# Side-chain changes in an antibody Fv against an antibiotic biosynthesis monooxygenase

The surface covered by this antibody Fv combined a helical segment, neighboring strands and adjoining loops of an antibiotic biosynthesis monooxygenase from Actinomycetota.

Target sequence: MSVQIVRFTTSATDVPAVEAAIETMVAAIHRERPPGTRFSSWKLADGVTFLNVLELEDGVDNPLLGIPECRAYQKELARWVAEPPRPQPVTVVGAYA

Starting Fv: VH: QVQLVQSGAEVKKPGSSVKVSCKASGYIFDNYFISWVRQAPGQGLEYLGYINLEEGWANYNEKFKGRVTITADKSTSTAYMELSSLRSEDTAVYYCARISLFDFDDDDEDVWGQGTMVTVSS VL: DVVMTQSPLSLPVTLGQPASISCRSSQSLGRQLIPVTLNWFQQRPGQSPRRLIYKVSNRDSGVPDRFSGSGSGTDFTLKISRVEAEDVGVYYCMQASLMGITFGQGTKLEIK

All structures and changes in binding described here were computed, and none was measured. Fv residues are labeled heavy or light, with numbering sequential along each chain.

## Light L98V

Light L98, in CDR-L3, rested against target L77, A78 and P85. With valine there, the Fv was predicted to bind more weakly than the starting design, which remained the current lead. No reliable pose emerged, but the shorter side chain may have reached this nonpolar patch less well.

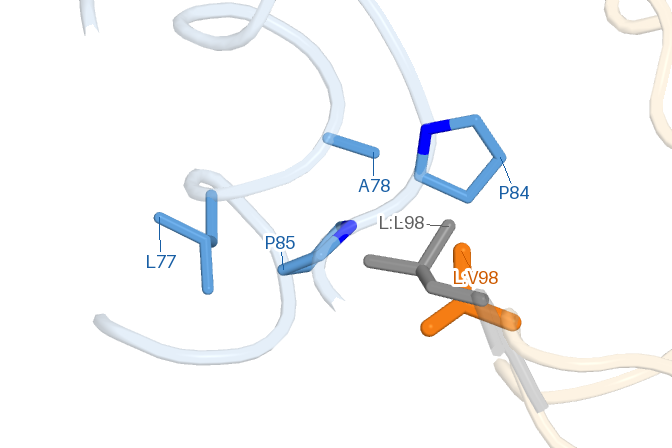
Light L98V near target L77, A78, P84 and P85, with the old side chain gray, the new one orange and target residues blue. These views use one predicted model apiece and draw its polar contacts as dashes; the discussion ignores those that don't recur across predictions.

## Heavy N52S

Heavy N52, in CDR-H2, hydrogen-bonded to the backbone of target A78. The N52S variant was a weaker predicted binder than the current lead. Its placement was uncertain, though serine was perhaps too short to keep that bond.

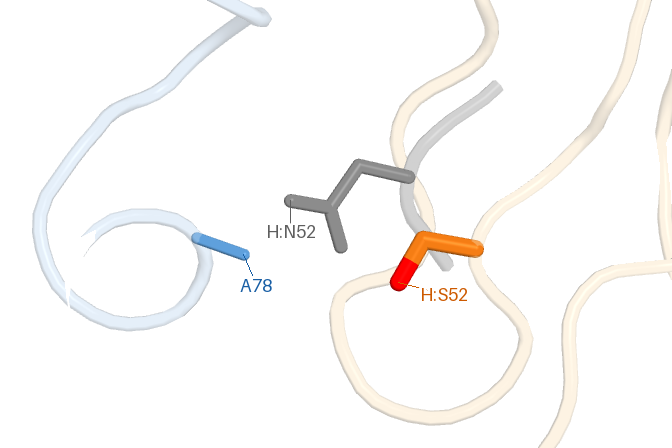
Heavy N52S beside target A78.

## Heavy N52F and light I34L

Two changes came together, replacing heavy N52, bonded to target A78, and light I34 of CDR-L1, which touched target V6 and P85. The pair made for a far better predicted binder and became the current lead.

Heavy F52 lay against target A78 and R79, and light L34 against target P85 and P87. Heavy W57 gained contact and a hydrogen bond with target A78, which light L98 no longer touched, and heavy N59 bonded to target R86. Closer packing around CDR-H2 may have helped, but this variant could not separate the two changes.

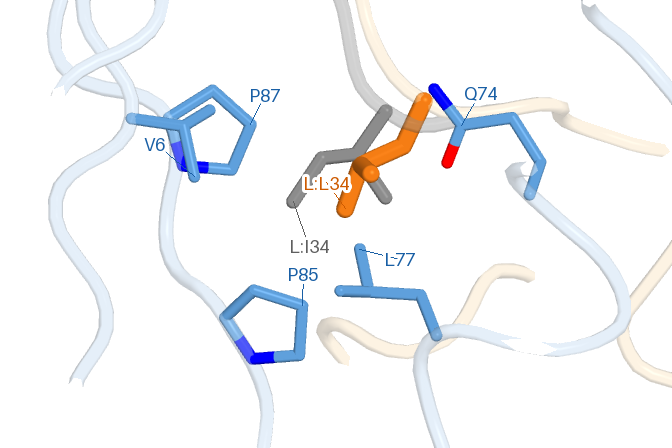
Light I34L among target V6, Q74, L77, P85 and P87.

## Heavy E55L

Heavy E55 lay alongside target R79. With leucine substituted, computed binding was far weaker than for the current lead. No dependable pose was found; a purely nonpolar side chain possibly suited this charged neighborhood poorly.

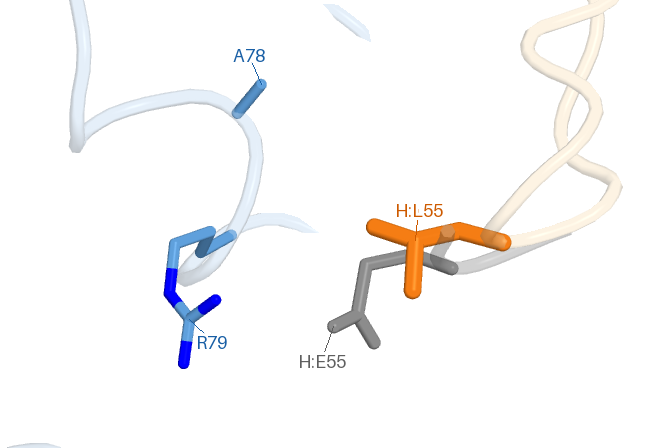
Heavy E55L near target A78 and R79.

## Heavy E55K

The same glutamate beside target R79 was changed to lysine. The E55K variant was a stronger predicted binder and became the current lead. Lysine also touched R79, so the contacts did not explain the gain. One possibility is that it kept a flexible, water-compatible side chain while easing repulsion from neighboring heavy E54.

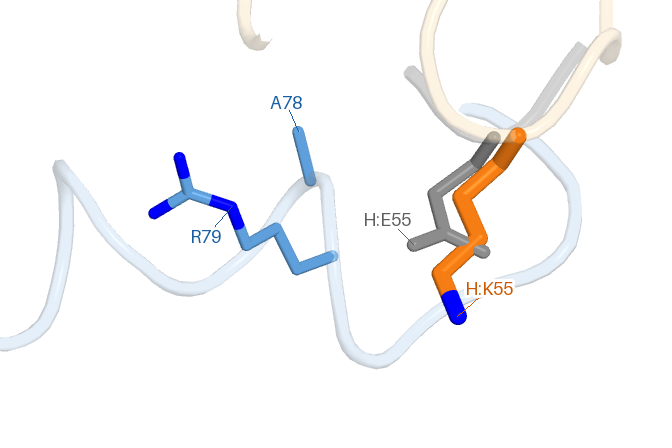
Heavy E55K near target A78 and R79.

## Heavy F52N

Heavy F52, which covered target A78 and R79, was returned to asparagine. This made for a worse predicted binder than the current lead. Asparagine regained its bond to the A78 backbone, but heavy W57 lost its hold on that residue. Gains elsewhere, including a salt bridge from heavy K55 to target D14, evidently did not compensate. Because light L34 stayed, the comparison isolated a contribution from phenylalanine, probably through its broad packing surface.

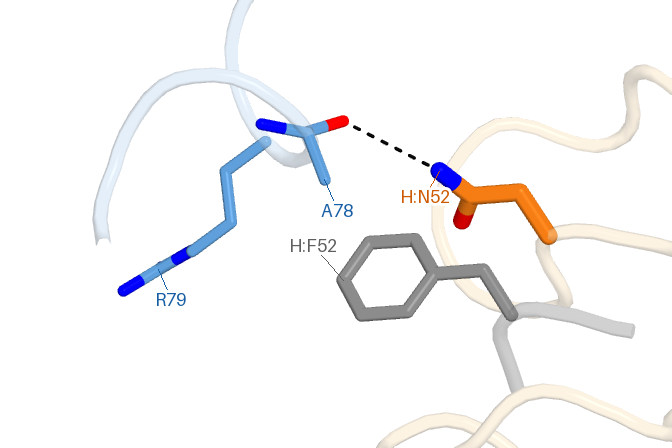
Heavy F52N beside target A78 and R79.

## Heavy F52Y

Tyrosine added a hydroxyl to the ring facing target A78 and R79. This Fv was predicted to bind about as strongly as the current lead, which kept phenylalanine. Both contacts persisted, although light L34 lost target P85. The shared aromatic ring appeared to be what mattered.

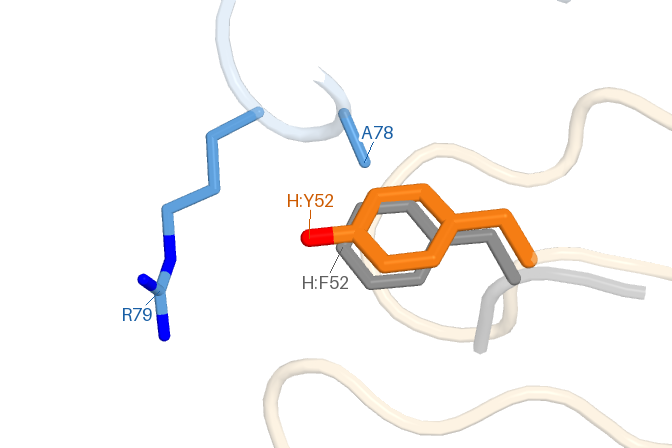
Heavy F52Y beside target A78 and R79.

## Light M99F

Light M99 touched target P87. The M99F variant was essentially no different from the current lead in computed binding, and methionine stayed. Phenylalanine reached target R86 as well as P87, suggesting that extra coverage of this loop added little.

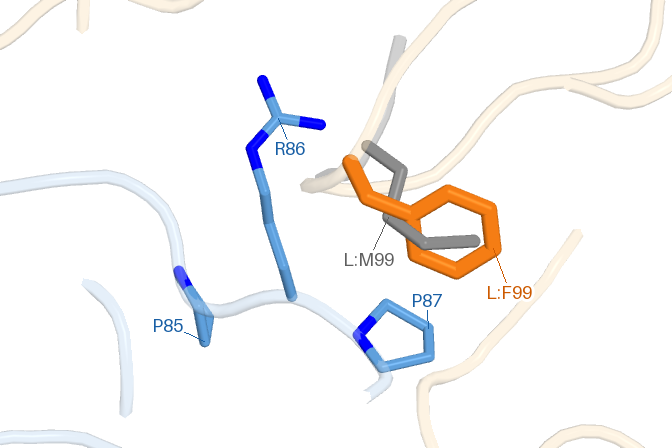
Light M99F near target P85, R86 and P87.

## Heavy Y50P

Heavy Y50 only grazed target P84. Proline there made for a worse predicted binder than the current lead. It had no consistent target contact, while light L33 gained a backbone hydrogen bond to target Q74. The contacts explained little; proline may have disturbed the support for CDR-H2.

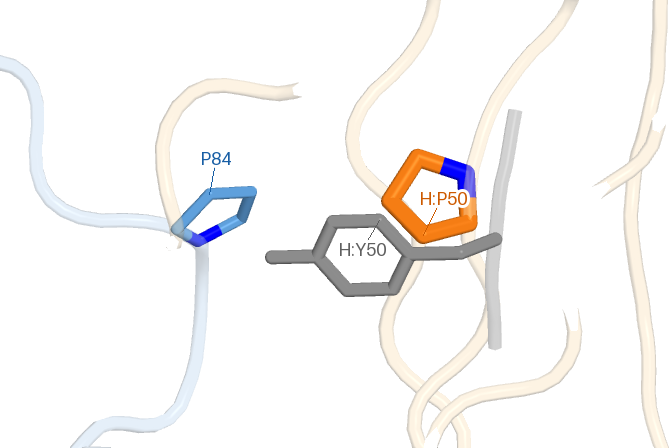
Heavy Y50P near target P84.

## Heavy F104Y

Heavy F104, in CDR-H3, leaned on R71, Q74 and K75 of the target helix. With tyrosine, modelled binding roughly matched the current lead, which was retained. Only the R71 contact remained, suggesting that the ring's exact seating was not critical.

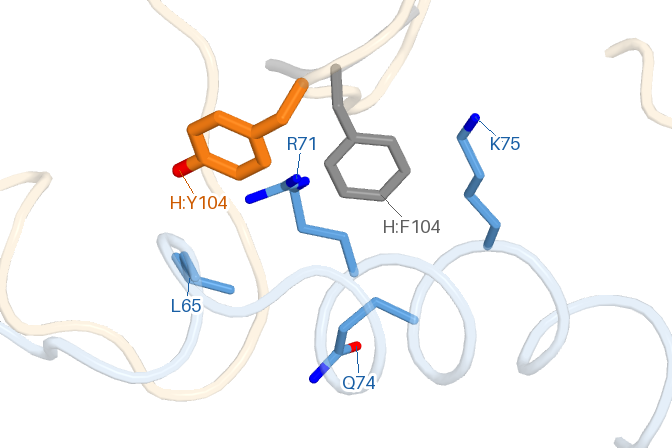
Heavy F104Y among target L65, R71, Q74 and K75.

## Heavy W57V

Heavy W57 spanned target A78 and V81 through P84, hydrogen-bonding to the backbones of A78 and V81. The W57V variant was a far weaker predicted binder than the current lead. Valine reached only target A82, E83 and P84. The loss probably reflected both features of the missing indole, its wide face and its NH donor.

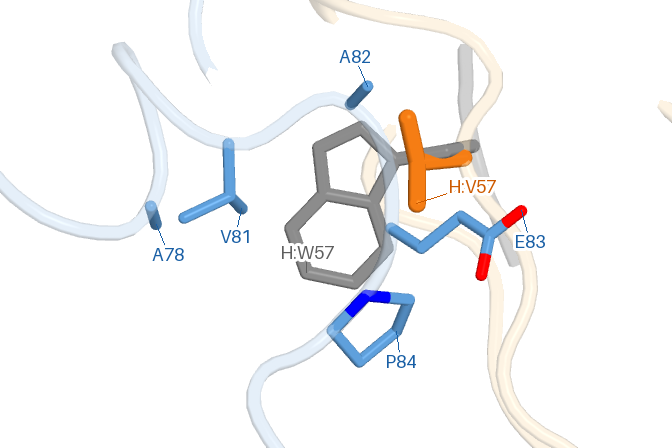
Heavy W57V against target A78 and V81 through P84.

## Heavy K55Y

Heavy K55 flanked target R79. Changing it to tyrosine made for a far worse predicted binder than the current lead. Tyrosine touched R79 and bonded to its backbone, but heavy E54 lost its packing with R79, heavy W57 its bond to target A78, and heavy N59 its contact with target P84. The bulky ring seemingly unsettled its neighbors.

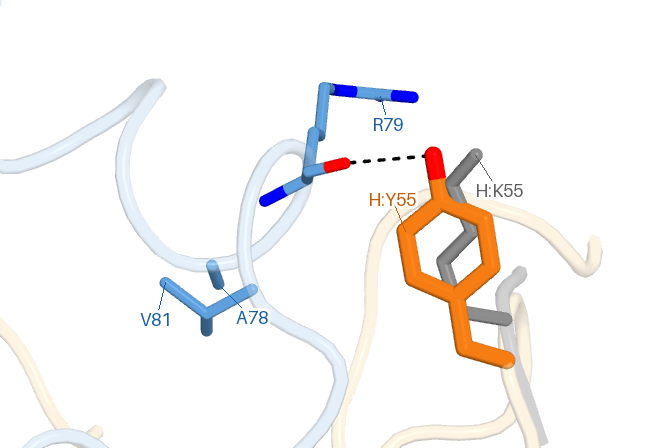
Heavy K55Y near target A78, R79 and V81.

## Heavy E54Q

Heavy E54 lay against target R79 and formed a salt bridge with it. With glutamine, the Fv was expected to bind about as strongly as the current lead, so glutamate stayed. The amide kept the contact and hydrogen-bonded to R79, implying that a neutral polar partner sufficed.

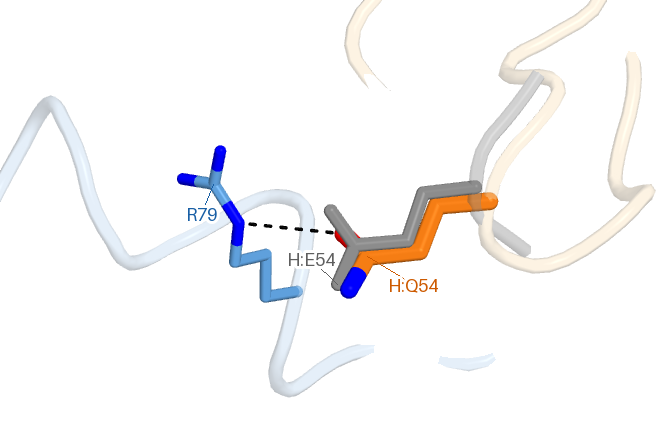
Heavy E54Q beside target R79.

## Light P35S

Light P35, in CDR-L1, sat against target L65 and Q74. The P35S variant was a stronger predicted binder and became the current lead. Serine made a backbone hydrogen bond with Q74, and light L33 gained backbone bonds to target N62 and Q74, although light L34 lost target P85. Replacing proline frees a backbone NH and relaxes the chain, which likely let the loop make these bonds.

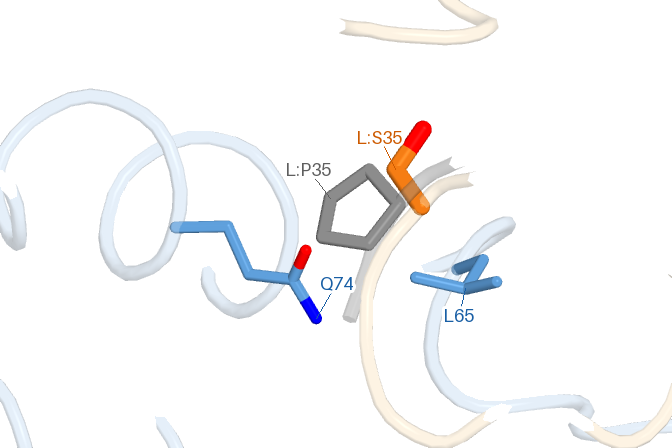
Light P35S near target L65 and Q74.

## Heavy N59D

Heavy N59 touched target P84 and hydrogen-bonded to target R86. Aspartate left predicted binding essentially unchanged, and the current lead stood. It kept the P84 contact and formed a salt bridge with R86, while light L34 regained target P85 and light M99 added a backbone bond to R86. The cost of stripping water from a charge may have offset these gains.

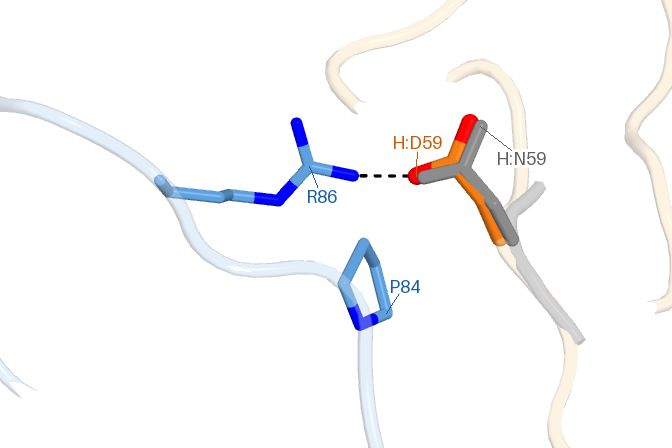
Heavy N59D beside target P84 and R86.

## Light L98E

Light L98 now contacted target P85. With glutamate there, predicted binding was far weaker than for the current lead. The complex could not be modelled with confidence, but a carboxylate would plausibly be ill suited to this nonpolar surface.

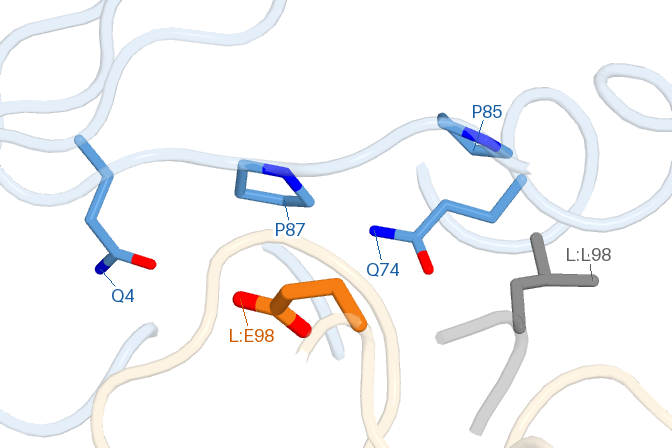
Light L98E, laid onto the earlier design's pose, near target Q4, Q74, P85 and P87.

## Heavy N52F and E55K with light I34L and P35S

The best design carried these four changes. Its predicted binding was far better than that of the starting Fv, and its interface was modelled with confidence.

Final Fv: VH: QVQLVQSGAEVKKPGSSVKVSCKASGYIFDNYFISWVRQAPGQGLEYLGYIFLEKGWANYNEKFKGRVTITADKSTSTAYMELSSLRSEDTAVYYCARISLFDFDDDDEDVWGQGTMVTVSS VL: DVVMTQSPLSLPVTLGQPASISCRSSQSLGRQLLSVTLNWFQQRPGQSPRRLIYKVSNRDSGVPDRFSGSGSGTDFTLKISRVEAEDVGVYYCMQASLMGITFGQGTKLEIK

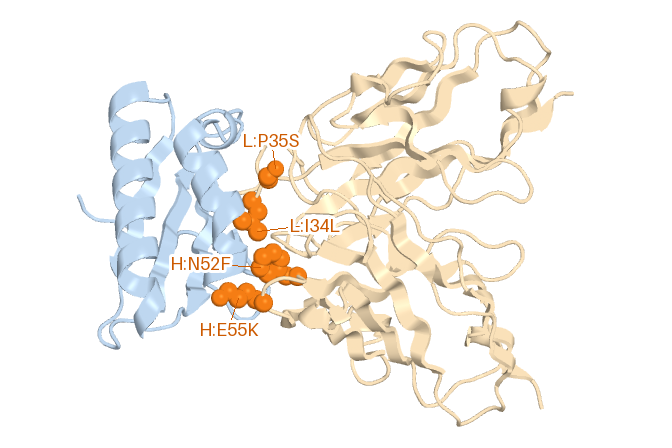
The whole final complex, with the target pale blue, the Fv pale orange and side chains that differ from the start as orange spheres.

The predictions favored an aromatic CDR-H2 over target A78 through P84, with tryptophan at heavy 57 and phenylalanine or tyrosine at heavy 52. Beside target R79, they favored a polar partner at heavy 54, either glutamate or glutamine, and a flexible charged residue at heavy 55, preferably lysine.

On the light chain, they favored leucine at 98 against target P85, and serine over proline at 35, in a CDR-L1 whose backbone bonded to target Q4, N62 and Q74. Light R31 and L33 made extensive contacts but were never varied, and light I34L was never tested alone. Heavy 59, heavy 104 and light 99 tolerated similar side chains without benefit.

The predictions disfavored small residues at heavy 52 and 57, leucine or tyrosine at heavy 55, proline at heavy 50, and a shortened or acidic side chain at light 98.